# Designing a minibinder for a CopG family transcriptional regulator

The target is a CopG family transcriptional regulator from Alkalispirochaeta.

Target sequence: MAAPSEQKIRYGFVGIIVENRQRLGARINQILATHADCIVGRLGLPNLEEGTLSIITLIVRASTDEMGSLSGKLGALPGVTVKTGLQSLPGATTPGGEPGAESGAESGEKP

Starting binder: DDDLEGLSIEEIFQIQIDLLKFLLEQLGKDDDGNPLYEIEELRIKKNVYFGDDSDSKYNEAYVKDPDNPEDSLYVTIKLKKVQ

Modelled complex:
């Protein structure tokens, strides 16, 4: 059990575009169920282009590590596009200290 | 706005709508850079997550579970394909 250095819970988003829902829908839902504890909002558009294209939006409350895990699993699926971001929160341990000046950049995904 | 310790249900919904608009742009744009789709209509089904129920504050209210599909959060969104 290794705790990454200073991972705070933050609000973030995950945008998911699925090009082949009949093949991928069950796997996507299984991944989302695995991360259900951090998902605070979900919207789905399962039937764009007569069912060949789907959009899912998620709002999450997660550490950077869990966000990376969720987005990585989804993005590894062929035909799935994932966009993510984390918001800045009061009390974040990030140095710099520009309070309220910066929204969550895509820098939350570490290598 | 500055109180981001806990987002209200309305704030979460608004962020999700903004994210949806962003994702619609990722599906493709016309020659002028406009999204191919627009949101035409929103219908929101109340459940334990978006409802005004005093006891319904739990985030797990929309976990998708094969045995309990009603615990999913649903928002019905109608899009208009711009052509």
């Amino acid at each position: 059990m290794a705790a990454p250095s200073e991972q705070k819970i933050r609000y973030g988003f995950v945008g998911i575009i699925v090009e082949n829902r009949q093949r991928l829908g069950a796997r996507i839902n299984q991944i989302l169920a695995t991360h259900a504890d951090c998902i605070v909002g979900r919207l789905g558009l399962p039937n764009l282009e007569e069912g060949t294209l789907s959009i899912i939006t998620l709002i999450v409350r997660a550490s950077t590590d869990e966000m990376g895990s969720l987005s990585g699993k989804l993005g590894a699926l062929p035909g799935v596009t994932v966009k993510t971001g984390l918001q800045s929160l009061p009390g974040a341990t990030t140095p710099g200290g520009e309070p309220g000046a910066e929204s969550g950049a895509e820098s939350g995904e570490k290598p | 706005d500055d109180d981001l310790e806990g987002l209200s249900i309305e704030e979460i919904f608004q962020i999700q709508i903004d994210l949806l608009k962003f994702l619609l742009e990722q599906l493709g744009k016309d020659d002028d850079g406009n999204p191919l789709y627009e949101i035409e209509e929103l219908r929101i089904k109340k459940n334990v997550y978006f409802g005004d129920d005093s006891d319904s504050k739990y985030n797990e209210a929309y976990v998708k579970d094969p045995d309990n599909p009603e615990d999913s959060l649903y928002v019905t969104i109608k899009l208009k394909k711009v052509q």

Every structure and binding outcome here is a computational prediction, not a measurement.

## Q16K/L27G/V75A/L79E

Q: Binder Q16 and L27 sit in helix 1, V75 and L79 in strand 3. The starting design, our first reference, has no reliable placement, so their contacts are unknown. Does Q16K/L27G/V75A/L79E make it stickier?

A: No, it is predicted to be less sticky. This candidate also lacks a reliable placement, so contacts cannot say why.

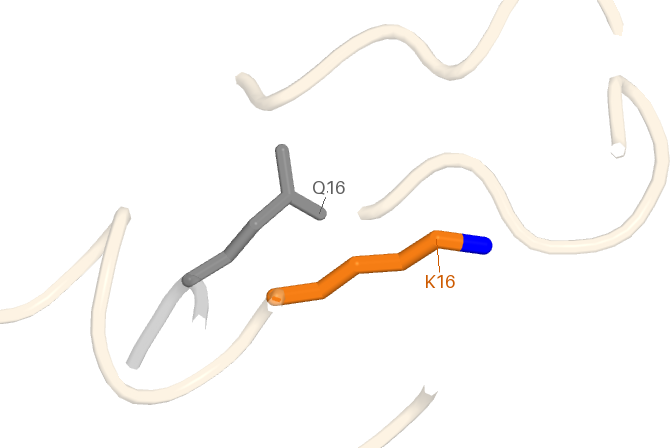
Q16K, with the old binder overlaid on the new pose (old side chains gray, new orange, target residues blue, though none is close enough here). Here and below, any dashes link polar atoms that lie close in one sampled model; a bond that most other predictions lack is treated as absent in the text.

## L7I/L27N/Y62I

Q: These binder substitutions fall in a loop, helix 1 and strand 2, again without known contacts. Would L7I/L27N/Y62I be a step backward?

A: Yes, predicted binding worsens. The docking remains uncertain and offers no explanation.

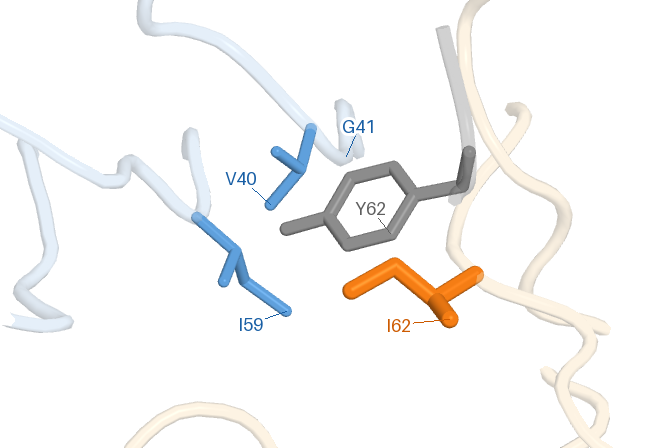
Y62I near target V40, G41 and I59, with the old binder overlaid on the new pose.

## L7M/Q16I/Y62F/K64S

Q: Binder positions 7, 16 and 62 change again, joined by K64 in strand 2. Is it correct that L7M/Q16I/Y62F/K64S outperforms the reference?

A: Incorrect; it is predicted to underperform. With neither design securely placed, we cannot assign a cause.

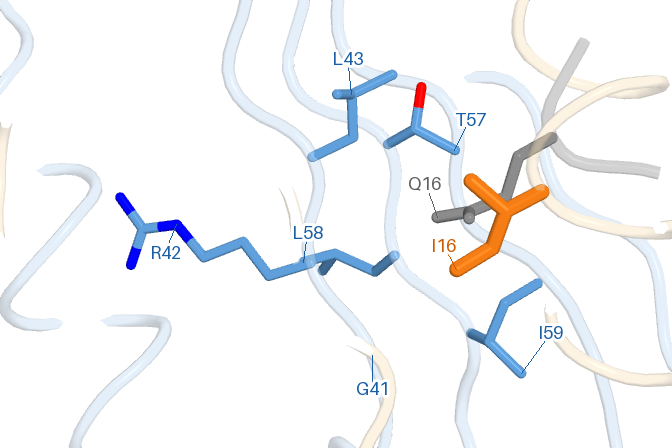
Q16I near target G41, R42, L43, T57, L58 and I59.

## E5K/Q16E/L23M/Q26E

Q: Binder E5 lies in a loop and the other three in helix 1, all without established partners. Does E5K/Q16E/L23M/Q26E reduce affinity?

A: No, predicted affinity increases greatly, and this becomes the reference. A defined interface appears. Binder E16 lies against target G41, R42 and I59, hydrogen-bonding to T57 and the R42 backbone. Binder M23 covers target G15, I17, I55 and T57, a largely nonpolar patch that plausibly suits flexible methionine. Binder E26 meets the oppositely charged target K83, while binder K5 only grazes target Y11. No substitution can take sole credit.

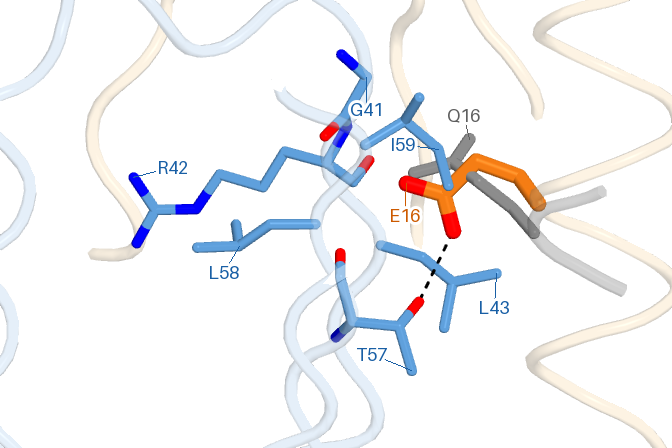
Q16E among target G41, R42, L43, T57, L58 and I59.

## L27Y/Y37M

Q: Binder L27, in helix 1, rests on target I55. Binder Y37, in strand 1, contacts target L48 and hydrogen-bonds to E49. Briefly: L27Y/Y37M and binding?

A: The pair impairs predicted binding severely, and the placement becomes uncertain. Methionine lacks tyrosine's hydrogen-bonding hydroxyl, and a ring at 27 may fit less well than leucine.

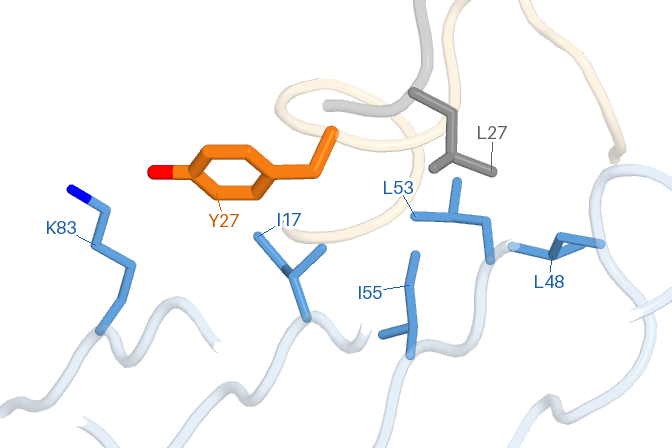
L27Y near target I17, L48, L53, I55 and K83.

## K5V/E60V

Q: Binder K5 grazes target Y11, and binder E60, in strand 2, pairs backbone to backbone with target G44. Does K5V/E60V favour binding or disfavour it?

A: It strongly disfavours predicted binding. Both valines preserve those interactions, so the contacts leave the drop unexplained.

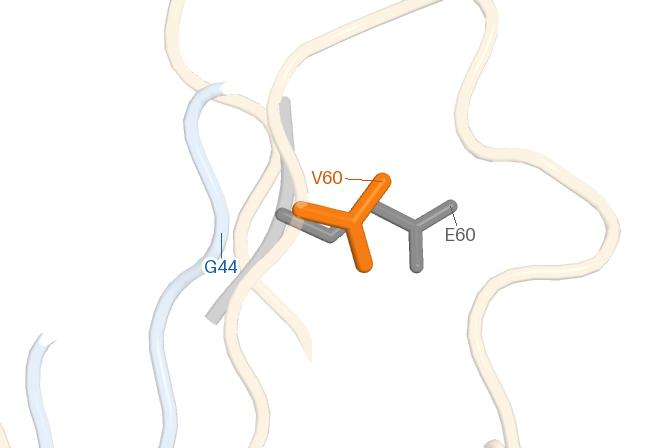
E60V beside target G44.

## G6K/S54P

Q: Both are binder loop positions, G6 brushing target Y11 and S54 brushing target N29 and R42. Does G6K/S54P make the binder stickier?

A: Yes, it is predicted to be stickier and becomes the reference. Binder K6 stays peripheral, but P54 settles against target N29 with a backbone hydrogen bond. Binder D55 also bonds to target N29, and binder D52 and K81 form salt bridges with target R42 and E49 respectively. Binder Y62 stops resting on target R42. Proline may steady the loop, though it is not tested alone.

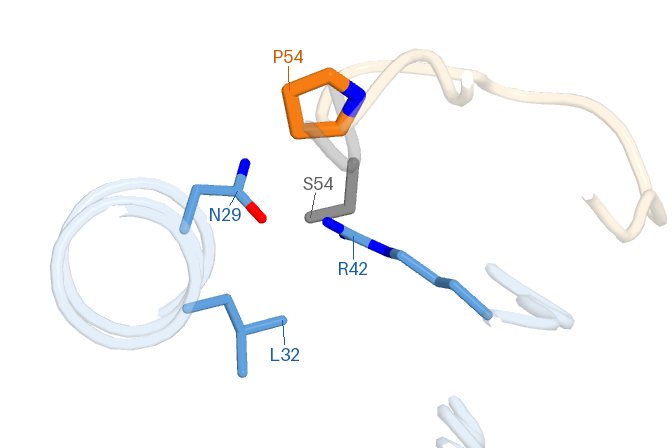
S54P near target N29, L32 and R42.

## K6E/M23W/L79A

Q: Binder K6 skims target Y11, binder M23 covers target G15, I16, I17 and I55, and binder L79 touches target L45. Would K6E/M23W/L79A be a step backward?

A: Yes, predicted binding worsens sharply, leaving no dependable pose. Tryptophan may be too bulky for its patch, and alanine too short to reach target L45.

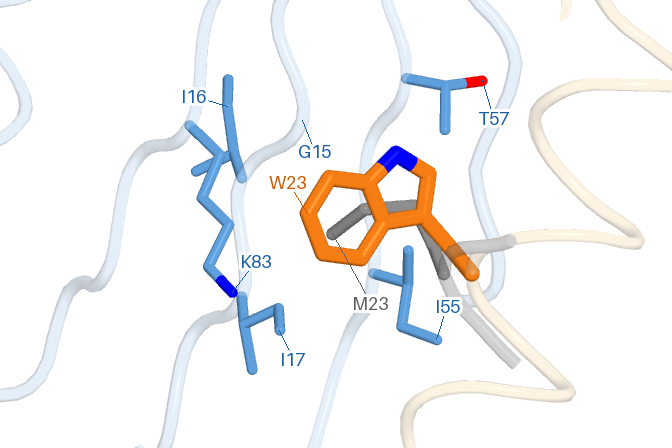
M23W near target G15, I16, I17, I55, T57 and K83.

## I12L/Y58N

Q: Binder I12, in helix 1, contacts target Y11, V40 and I59, while binder loop residue Y58 grazes target G44 and P46. Is it correct that I12L/Y58N outperforms the reference?

A: Incorrect; predicted performance is on par, and the reference stays. Both new residues keep the same partners, with small gains and a loss elsewhere. Leucine probably supplies equivalent nonpolar bulk, and the ring at 58 seems dispensable.

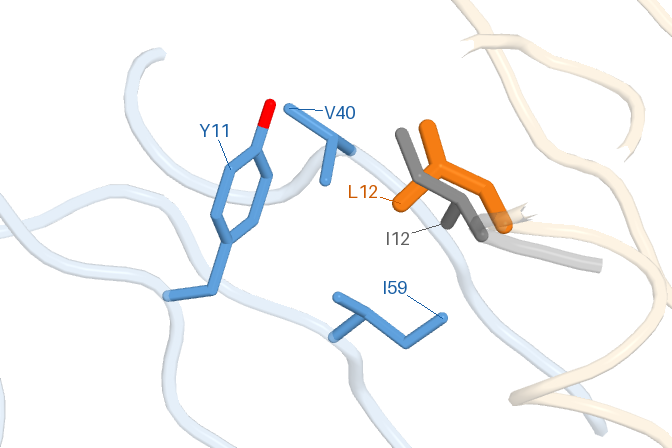
I12L against target Y11, V40 and I59.

## I15M/E16M/G51P

Q: In helix 1, binder I15 touches target I59, L89 and P90, and binder E16 hydrogen-bonds to target R42 and T57. Binder loop residue G51 has no lasting partner. Does I15M/E16M/G51P reduce affinity?

A: No, predicted affinity increases, and this becomes the reference. Binder M15 lies on target Y11, G12 and I59. Binder M16 gives up the hydrogen bonds, keeps its packing on target G41, R42 and I59, and adds L43. Binder P51 makes no lasting contact, while binder L4 and M23 gain target R61 and K83 respectively. Flexible, uncharged chains may fit this surface better, although the substitutions are not separated.

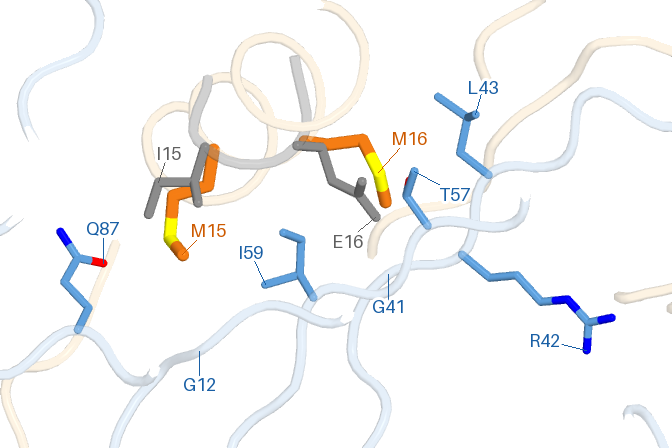
E16M and I15M near target G12, G41, R42, L43, T57, I59 and Q87.

## F22Q/K64E

Q: Binder F22, in helix 1, lies against target K83, P99 and G100. Binder K64 both touches target V40 and pairs with its backbone. Briefly: F22Q/K64E and binding?

A: The pair impairs predicted binding. Binder Q22 only brushes target K83, and binder E64 keeps the backbone bond without the packing. Losing the broad ring and lysine's long hydrocarbon stem probably leaves less surface buried.

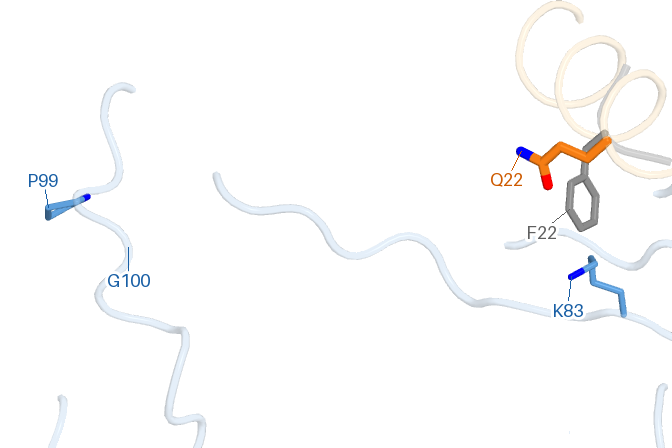
F22Q near target K83, P99 and G100.

## M15L/L20F/P54K/E60F

Q: Binder M15 touches target Y11, G12 and I59, and binder L20, also in helix 1, touches target L43 and L45. Binder P54 meets target N29, and binder E60 pairs with target G44. Does M15L/L20F/P54K/E60F favour binding or disfavour it?

A: It strongly disfavours predicted binding, and the pose is no longer trustworthy. Crowding by the new rings or a looser loop could be responsible.

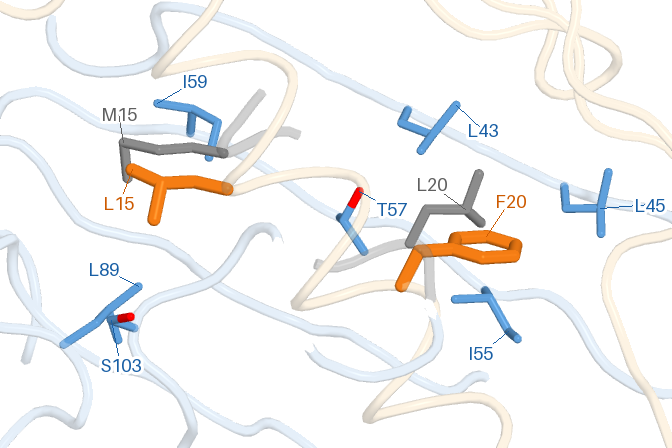
M15L and L20F near target L43, L45, I55, T57, I59, L89 and S103.

## L19V/F50W/K81R

Q: Binder L19, in helix 1, contacts target F13 and T57. Binder loop residue F50 has no stable partner, and binder K81, in strand 3, forms a salt bridge with target E49. Does L19V/F50W/K81R make the binder stickier?

A: No, it is predicted to be about equally sticky, so the reference stands. Binder V19 and R81 keep their partners, probably because each preserves the original chemistry. Binder W50 reaches target R42, without evident net benefit.

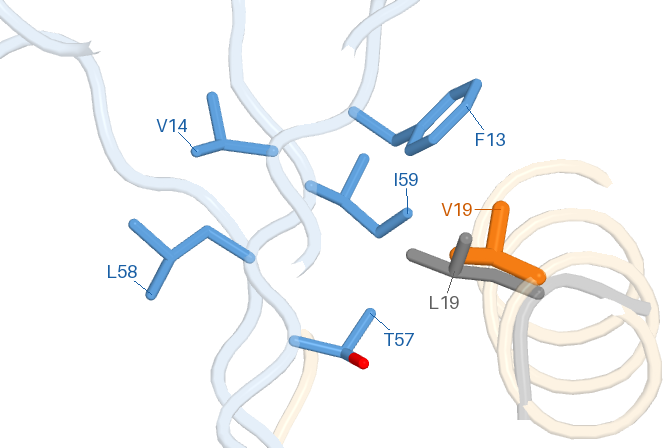
L19V near target F13, V14, T57, L58 and I59.

## M23S/Y58W

Q: Binder M23 now spans target G15, I16, I17, I55, T57 and K83, whereas binder Y58 skims target G44 and P46. Would M23S/Y58W be a step backward?

A: Yes, predicted binding worsens greatly, with no reliable docking. Small, polar serine probably leaves the patch uncovered, though the tryptophan may contribute.

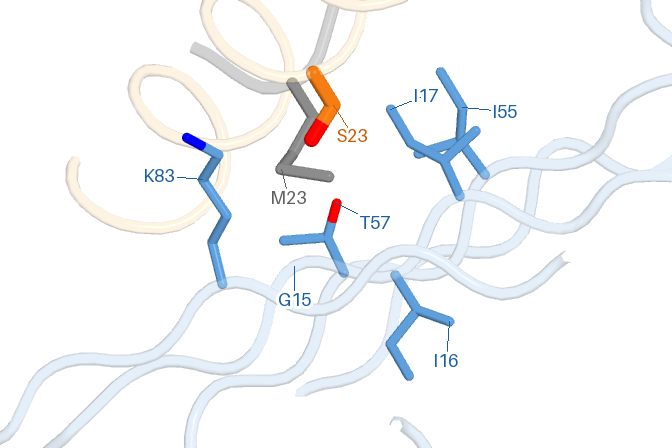
M23S near target G15, I16, I17, I55, T57 and K83.

## A61M/Y62V

Q: In strand 2, binder A61 touches target L43, and binder Y62 pairs with the backbone of target R42. Is it correct that A61M/Y62V outperforms the reference?

A: Incorrect; it is predicted to underperform. Both interactions survive, but binder M15, M23 and K64 lose contact with target Y11, K83 and V40 respectively, despite gains elsewhere. The altered strand may shift how the binder sits.

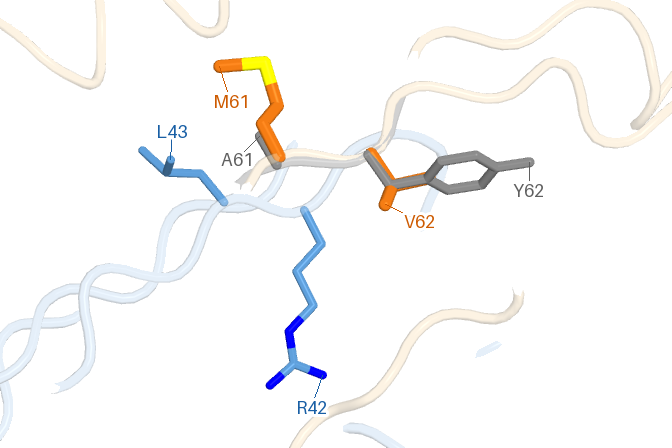
Y62V and A61M beside target R42 and L43.

## L4V/L20F/S56D

Q: Binder loop residue L4 contacts target Y11 and R61, binder L20 contacts target L43 and L45, and binder loop residue S56 grazes target P46. Does L4V/L20F/S56D reduce affinity?

A: Yes, predicted affinity decreases greatly. Binder V4 merely brushes target I9 and R10, and binder D56 has no lasting partner. Binder F20 adds target I55 and T57, yet binder M15, F22 and Y37 each lose packing. The ring may wedge the surfaces apart, which would fit both candidates containing it, though neither isolates it.

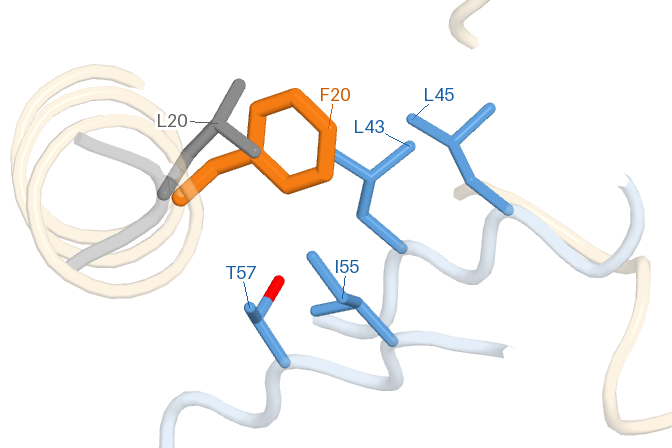
L20F against target L43, L45, I55 and T57.

## What this target wants

The best design, predicted to bind far better than the start, carries E5K/G6K/I15M/Q16M/L23M/Q26E/G51P/S54P.

Final binder: DDDLKKLSIEEIFQMMIDLLKFMLEELGKDDDGNPLYEIEELRIKKNVYFPDDPDSKYNEAYVKDPDNPEDSLYVTIKLKKVQ

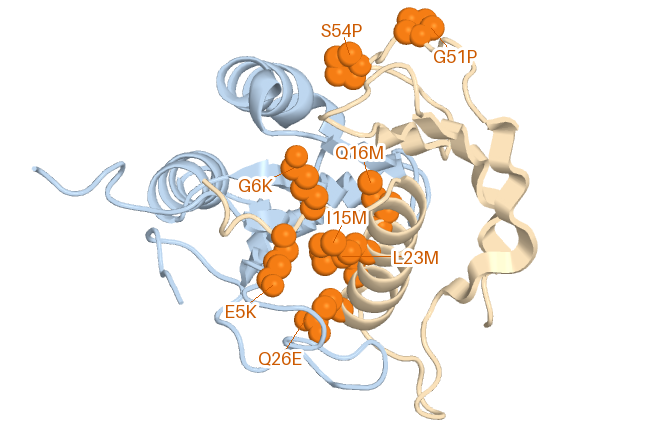
The final complex, with the target pale blue, the binder pale orange and side chains changed from the start as orange spheres.

The predictions favour a nonpolar helix face against the target's strands. Methionines at binder 15 and 16 flank target I59, and another at 23 covers target G15, I17 and I55. Leucines at binder 20 and 27 and phenylalanine at 22 extend that face. Binder 12 accepts isoleucine or leucine, and 19 leucine or valine.

They also favour binder strand 2 pairing through positions 60, 62 and 64 with the backbone of target G44, R42 and V40, while binder A61, I77 and L79 cover target L43 and L45. Around the rim, binder E26 and K81 complement the charges of target K83 and E49, binder Y37 hydrogen-bonds to target E49, and binder P54 rests on target N29.

Although all come from combined substitutions, the predicted losses argue against rings at binder 20 and 27, very large or very small residues at 23, and trimming 22 or 79. They also caution against altering strand 2, even when its backbone bonds survive.